# Shaping a minibinder for a DUF559 protein

The target is a bacterial DUF559 domain-containing protein. Its binding site runs from arginine-rich helices to neighboring strands and loops dotted with prolines and other nonpolar residues.

Target sequence: MHRWDPRCPPRDDVAHPVPVDPTGRTGPTRGQAAGPGWRRTSRGLFVPVGVSDDLPEQRIAEQAARLPPGGAVTGWAACHLWGGSFFDGLAPDGRTRLPVPLDLGPVARLRPGPGALVVRTRLGPEQMTRGTVRRTLRDRAVVDAMRLAPDLVEAVVAADMAMAAAISSPVRLARELLARPGLPGLRQVRAALRLASEHSRSPAETRLRLLAVGRAGLPAAVLVNCAVRDPAGRLLGIADLLDPGAGLVVEYDGAEHRGDRRSSRDAVKDEDLRDAGLEVTRVTGRDLRDPDLVVDRLLRARARALHRGTTRRWVAVPAAPWVESEIAEREARERWHAGA

Starting binder sequence: MINLNNKTPKEIKEEIVSKLREVVSVEEFEEFLDNLTSDNPEYLQYIKTKILAFMLLKNSADEEEREELLEDFIEELREIFEFLEEDEEILKEE

Predicted complex (target, then binder):
């Protein structure tokens, strides 16, 4: 996860689309716009042909140029601009581009196109940033990412990744829902917040947790990134998922470039957890490509855990809340930069 | 062990559930939760955080959805308190 730092601002190599300019000073002439040196991004708007739209920031800027004065970028795109590195504008397949969500406010119209998702809500100037690429404020951006998600799983991934990036928190999101009772799709947002965790570190960890809870019998009360200690207080390890009732630890292994030293640490951790009475199973990123297989393995691991005859010599120490204070610190930095 | 003014853990869980069913101020409910103690204070803090977030979330829903959310959360709370009680038993044995 990449933390926002005011000394390392986001991309400044974005080419903002420009209209035709007959003088050629601020944009292409009509002849130039028809020629090979310029790429049309939308009706009447152009960037130099060498500007690729492969970067999410460029795609967002190209669609934001279409906004009426009262509109804003929202959803995954606004979350990206707020520093959410996992909001990359791609579907779960990692290849299919998601349209850029544009909220036009209640009245304005925009021609449809494949690069944007157009929505209209009661959107006021107090709900958006100022500047060239206007975006909804933090909490609204996350609510929009969740309500516009195609299903509950993706809404939970959006919530978890927004919290991992310190964009918003469960309390802040609940307050936003109270302020926005008329938004469509809020049942999905509330259901997702019931499943969300501020302690998930990646979409893969969230997807694994949802498989575990939704299909493999782990409880809703499963602990995420939980410290496990012996009764004397010695740290045995950090469990990615802990089912305390069954005594099951589920570890997500997403590392592709692990060294031998890190592999030895994992073996010692697993041994210490097992000696304390826990069942430990590992799921890789490759395993998650076959969710039915993962569910079957988790069901078998949980069955083993329930049937162990070992003495329990561990206690759970849930991860400390962190996201509220991080957001407060970031908002203070943002006000400082805005006042500079 | 979760403690509040000579109440058993079962009585405390029932009081939390009763307060979640009522529309009480967040400030009053926070004060009640701040008076709880436990031999596993980090787990207790986790519980408090979940309860406060849920209180706000249920208030954003209409009456029918609110009841559905509450019944689901009450079941999760039962699991959470059971796990905390098991941890406290292990800590007591040391």

The structures here are computed, so every effect on binding is a prediction rather than a measurement. Each trial is compared with the template, the best design so far. Positions up to 94 belong to the binder, and all higher numbers to the target.

## Helix 4 and its neighbors

Q: What do p.Glu65Leu, p.Leu69Ile and p.Asp87Phe do to the starting design?

A: They bring a large predicted loss. Glu65's salt bridge to target Arg190 disappears, as does Leu69's contact with Arg194. Asp87 pairs with Arg312 and hydrogen-bonds to the Ala316 backbone, whereas Phe87 lies against Ala174 in a different binding pose. Removing acids from both ends of helix 4 may unmoor it.

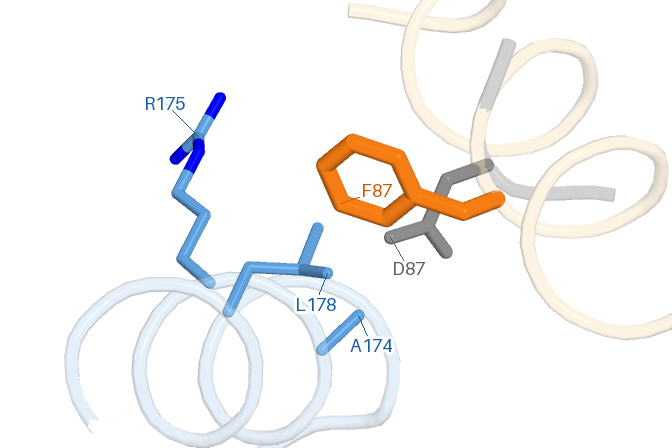
Superimposed binders show p.Asp87Phe, with the old side chain gray, the new one orange, and target Ala174, Arg175 and Leu178 blue. These views use one predicted model apiece and draw its polar contacts as dashes; the text goes by what most predictions agree on, which may be fewer bonds.

Q: How do p.Tyr43Trp, p.Glu65Arg and p.Ile90Val fare?

A: Computed binding goes down sharply. Val90 keeps isoleucine's partners, but Trp43 lacks tyrosine's contact with target Pro318. Arg65 gives up the Arg190 salt bridge and puts a positive charge near Arg187, making repulsion a plausible contributor.

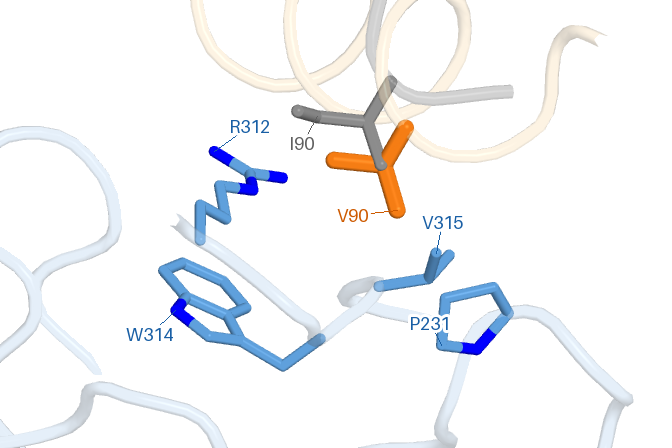
The p.Ile90Val substitution appears with target Pro231, Arg312 and Val315.

Q: What about p.Glu65Lys, p.Phe83Leu and p.Glu94Asp?

A: This set is predicted to be strongly deleterious. In the template, these positions meet target Arg190, Pro244 and Pro231, respectively. The variant cannot be placed reliably, so its contacts are unknown, though charge reversal at 65 is again a suspect.

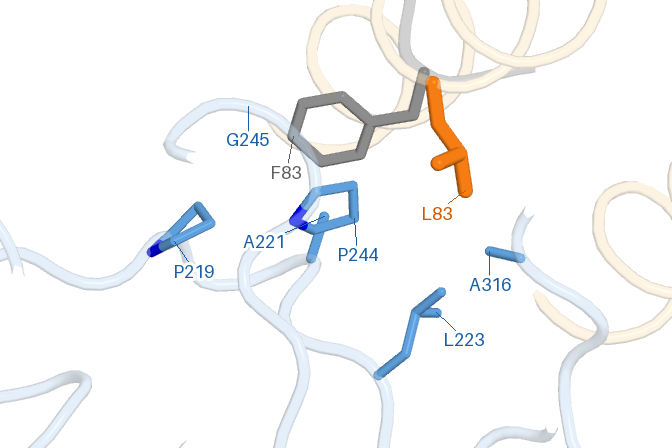
Overlaid on the template's pose, p.Phe83Leu is shown with target Pro219, Leu223 and Pro244.

Q: What follows from p.Asn3Pro, p.Glu86Ala and p.Glu94Ala?

A: They are expected to enhance affinity, and all three enter the template. Pro3 lies off the interface, Ala94 still meets target Pro231, and Ala86 gives up a salt bridge to Arg312. Elsewhere, Glu79 gains hydrogen bonds to the backbone of Ala220 and Ala221, and Leu52 reaches Val171, while Asn40 and Asp72 lose polar contacts. This mixed exchange offers no single explanation.

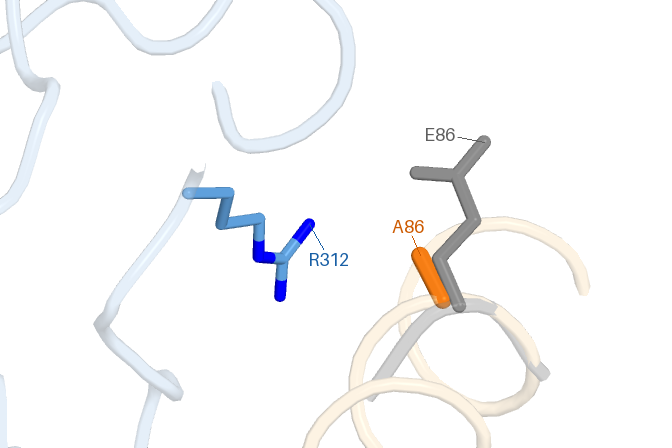
The p.Glu86Ala substitution is drawn with target Arg312.

Q: What is the effect of p.Glu76Trp, p.Glu79Lys and p.Ile90Glu?

A: They are predicted to be neutral, so the template stays. Trp76 rests on target Ala220 and Ala221 without glutamate's salt bridge to Arg194. Lys79 loses the backbone hydrogen bonds, and Glu90 keeps Pro231 and Val315 but not Arg312. New hydrogen bonds from binder Lys50 and Ser60 may compensate.

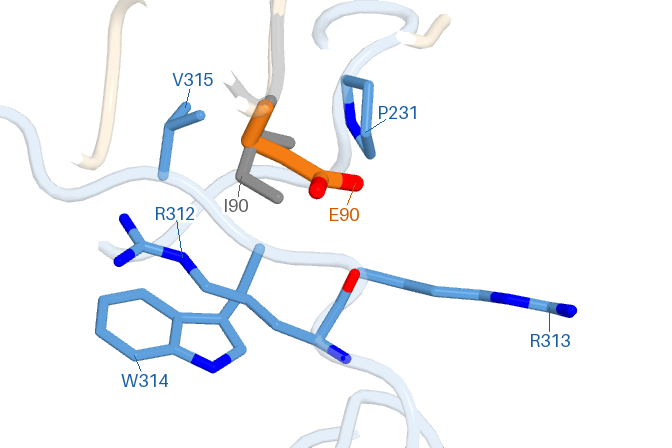
Target Pro231, Arg312 and Val315 accompany p.Ile90Glu.

Q: How does the template respond to p.Phe73Leu, p.Phe83Lys and p.Ala94Leu?

A: Computed binding drops steeply. Both leucines retain their predecessors' partners, target Arg194 and Pro231. Phe83 lies on nonpolar Pro219, Ala221 and Pro244, whereas Lys83 shifts toward Ala316 and brings its charge near Arg312. It hydrogen-bonds to the Ala316 backbone while Asp87 stops doing so, suggesting competition as well as repulsion.

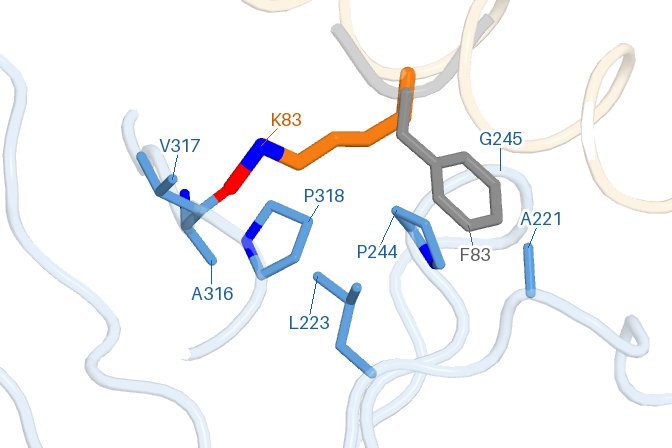
This view shows p.Phe83Lys with target Leu223, Pro244 and Ala316.

## Helix 3 and the surface it faces

Q: What happens with p.Glu42Lys, p.Tyr46Arg and p.Ala61Leu?

A: They are expected to reduce affinity greatly. Position 42 lets go of target Val317, and Arg46 keeps Pro318 but trades Leu223 for Pro321. Leu61 still touches Arg190, yet neighboring Ser60 loses its backbone hydrogen bond to that arginine. Both ends of helix 3 appear disturbed.

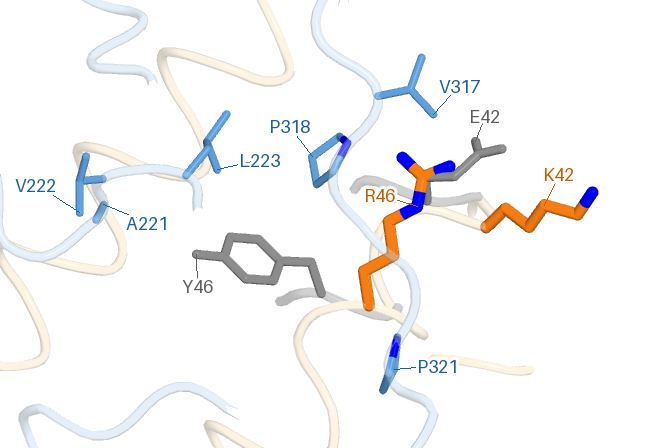
Both p.Tyr46Arg and p.Glu42Lys are shown with target Leu223, Val317 and Pro318.

Q: Where do p.Glu28Tyr, p.Tyr43Trp and p.Ile51Ser lead?

A: The result is a predicted gain, and this variant becomes the template. Tyr43 touches only target Pro318, while Trp43 also reaches Leu223 and hydrogen-bonds to the Ala316 backbone. A broad ring with an NH donor seems suited to this spot. Asp72 also regains its salt bridge to Arg194.

Tyr28 and Ser51 make no lasting target contact but could act through the fold. Tryptophan cannot take sole credit, particularly as it makes none of these contacts in the trial containing Arg65.

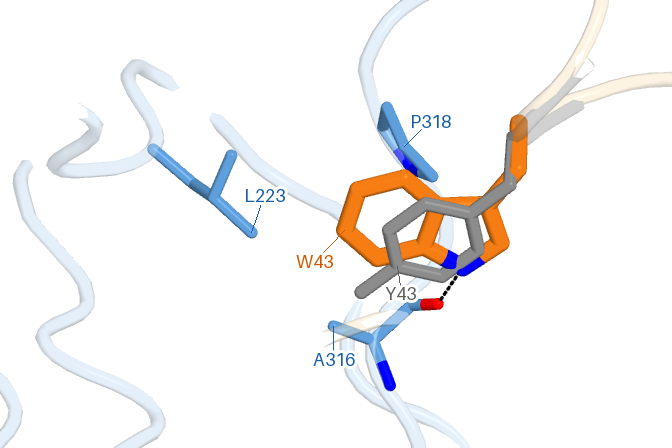
The p.Tyr43Trp substitution appears with target Leu223, Ala316 and Pro318.

Q: What comes of p.Leu56His, p.Glu76His and p.Glu79Asp?

A: A large predicted loss follows. His56 lacks leucine's contact with target Val171, His76 forfeits the Arg194 salt bridge, and the shorter Asp79 only grazes Pro219 and Ala221. Trp43 also loses Leu223 and Ala316. Since an earlier trial tolerates replacing both glutamates, polar histidine at the nonpolar Val171 contact is a reasonable suspect.

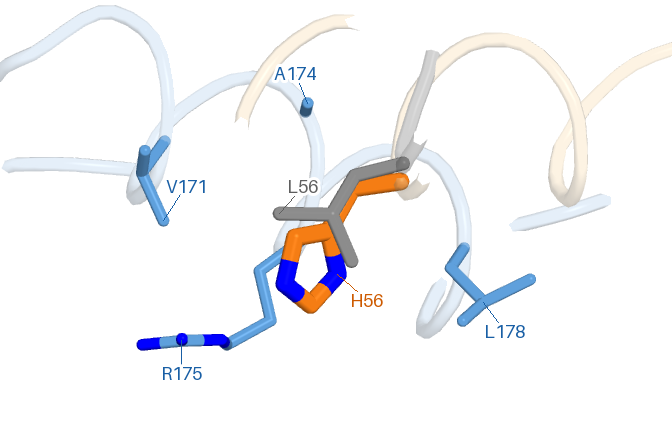
Target Val171, Ala174 and Arg175 are drawn with p.Leu56His.

## The nonpolar patch around target Leu223 and Pro244

Q: How do p.Trp43Tyr, p.Tyr46Leu and p.Phe83Asn compare with the template?

A: Computed binding is about the same, and none is kept. All three positions lose target Leu223, and position 43 loses its hydrogen bond, though Pro318 and Pro244 remain covered. The contacts do not explain this tolerance, which cautions against treating Trp43 as essential.

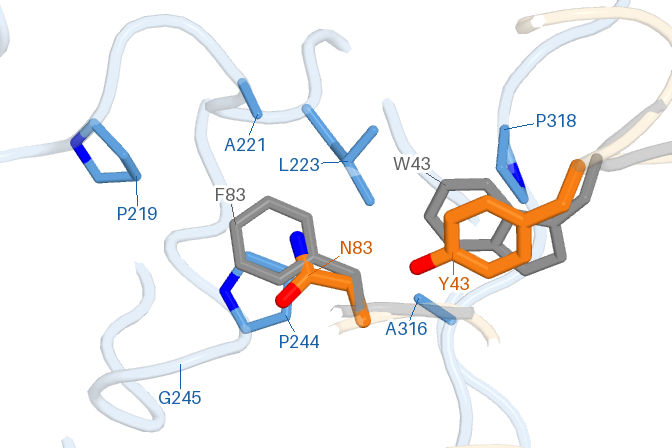
Here p.Phe83Asn and p.Trp43Tyr appear with target Leu223, Pro244 and Pro318.

Q: What do p.Lys7Met, p.Ala53Val and p.Phe83Gly do?

A: The trio is predicted to be neutral and is not carried forward. Met7 is off the interface, and Val53 meets target Pro170 and Val171 as alanine does. Gly83 loses all of the ring's contacts. Either the ring is dispensable or new contacts from binder Leu57 and Ser60 offset its removal.

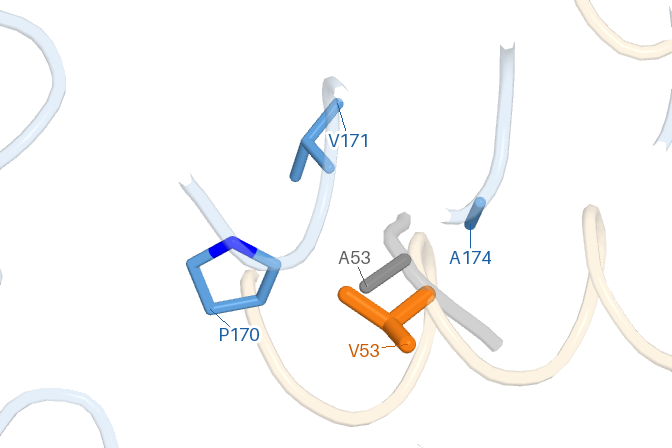
The p.Ala53Val substitution is shown with target Pro170, Val171 and Ala174.

Q: What about p.Glu79Asp, p.Phe83Tyr and p.Ile90Val?

A: Expected affinity hardly changes, and the template stands. Tyr83 keeps most of phenylalanine's packing, and Val90 retains target Pro231, Arg312 and Val315, as might be expected of similar side chains. Asp79 loses the hydrogen bond to the Ala221 backbone, apparently at little cost.

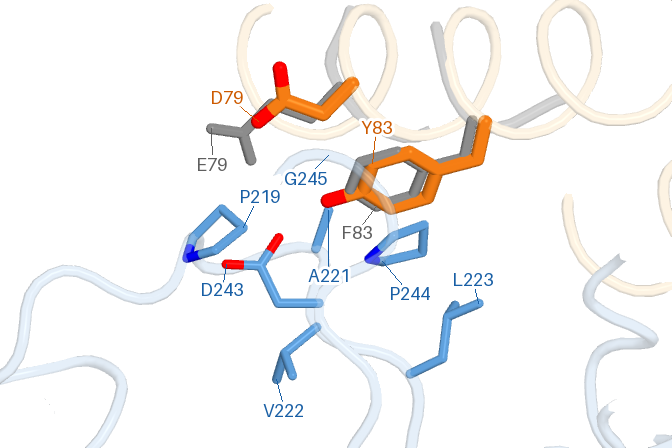
Target Pro219, Ala221 and Pro244 accompany p.Phe83Tyr and p.Glu79Asp.

## Around target Arg187, Arg190 and Arg194

Q: What is the effect of p.Ala61Asp, p.Glu68Tyr and p.Glu79Lys?

A: They are predicted to be highly deleterious. No dependable pose emerges, so only the old contacts offer clues. Tyrosine cannot reproduce Glu68's salt bridge to target Arg187, and aspartate adds bulk and charge where Ala61 rests against Arg190. Lys79 also occurs in a neutral trial, which points toward the other two substitutions.

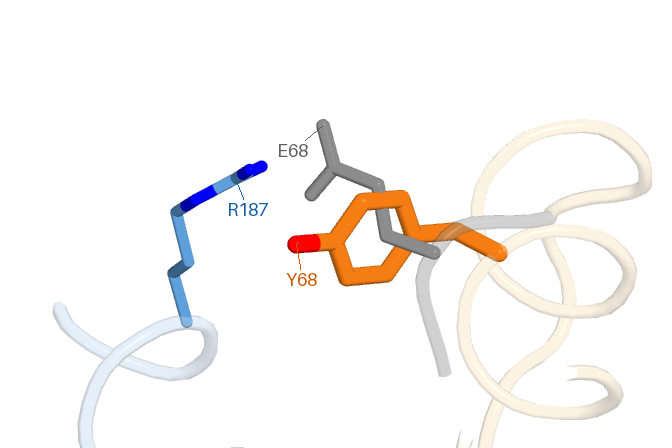
Overlaid on the template's pose, p.Glu68Tyr appears with target Arg187.

Q: How do p.Tyr46Val, p.Phe54Ile and p.Glu65Asp fare?

A: Computed binding goes down by a wide margin. Val46 loses target Leu223 and Pro318, Ile54 only brushes Arg194, and Trp43 slips off Ala316 and Pro318. Asp65 keeps the negative charge but neither of Glu65's salt bridges, to Arg187 and Arg190. All three new side chains are shorter, so lost reach may be the common problem.

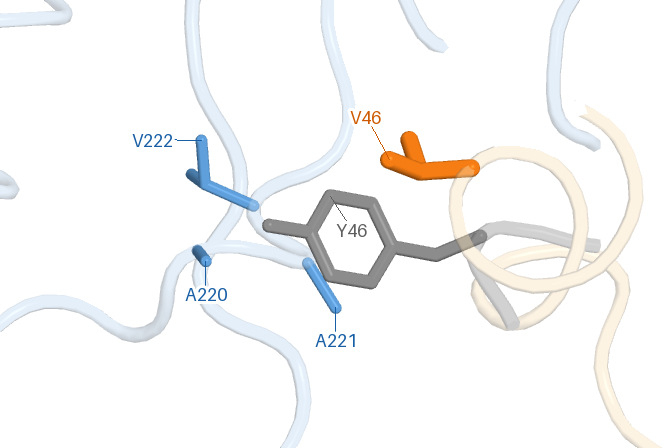
Superimposed binders show p.Tyr46Val with target Ala220, Ala221 and Val222.

## The whole interface

The best design carries p.Asn3Pro, p.Glu28Tyr, p.Tyr43Trp, p.Ile51Ser, p.Glu86Ala and p.Glu94Ala. It is predicted to bind better than the starting design, with a confidently modeled interface.

Final binder sequence: MIPLNNKTPKEIKEEIVSKLREVVSVEYFEEFLDNLTSDNPEWLQYIKTKSLAFMLLKNSADEEEREELLEDFIEELREIFEFLEADEEILKEA

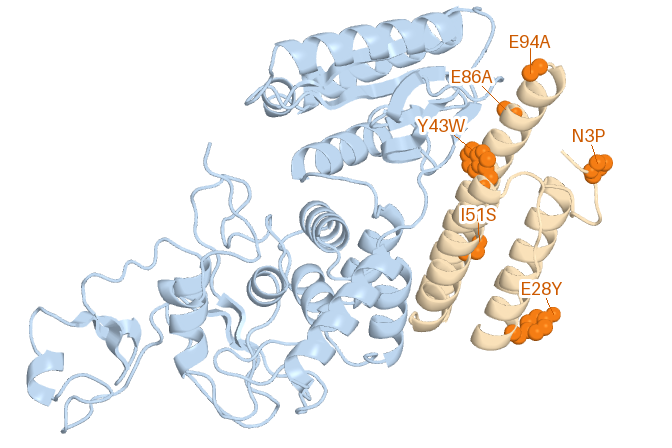
The final complex has the target pale blue and the binder pale orange, with side chains that differ from the start as orange spheres.

The predictions favor acidic side chains opposite the target's arginines: Glu65 at Arg187 and Arg190, Glu68 at Arg187, and Asp87 at Arg312. The case is strongest for Glu65, where leucine, arginine, lysine and even aspartate all accompany large predicted losses. Because substitutions always come in groups, each such assignment remains an inference. The acids at 76, 79 and 86 appear replaceable.

Along helix 3, the predictions favor nonpolar packing: an aromatic ring at 43 and tyrosine or leucine at 46 against target Pro318, and leucine at 56 against Val171. Binder Phe54 and Leu57 lie against Arg194, and small Ala61 against Arg190. Position 83 is more permissive, with asparagine, glycine and tyrosine all appearing in neutral trials, as do valine and glutamate at 90.

The models argue against shortening Glu65 or removing its charge, placing positive charge at 65 or 83, enlarging Ala61, and putting arginine or valine at 46 or histidine at 56.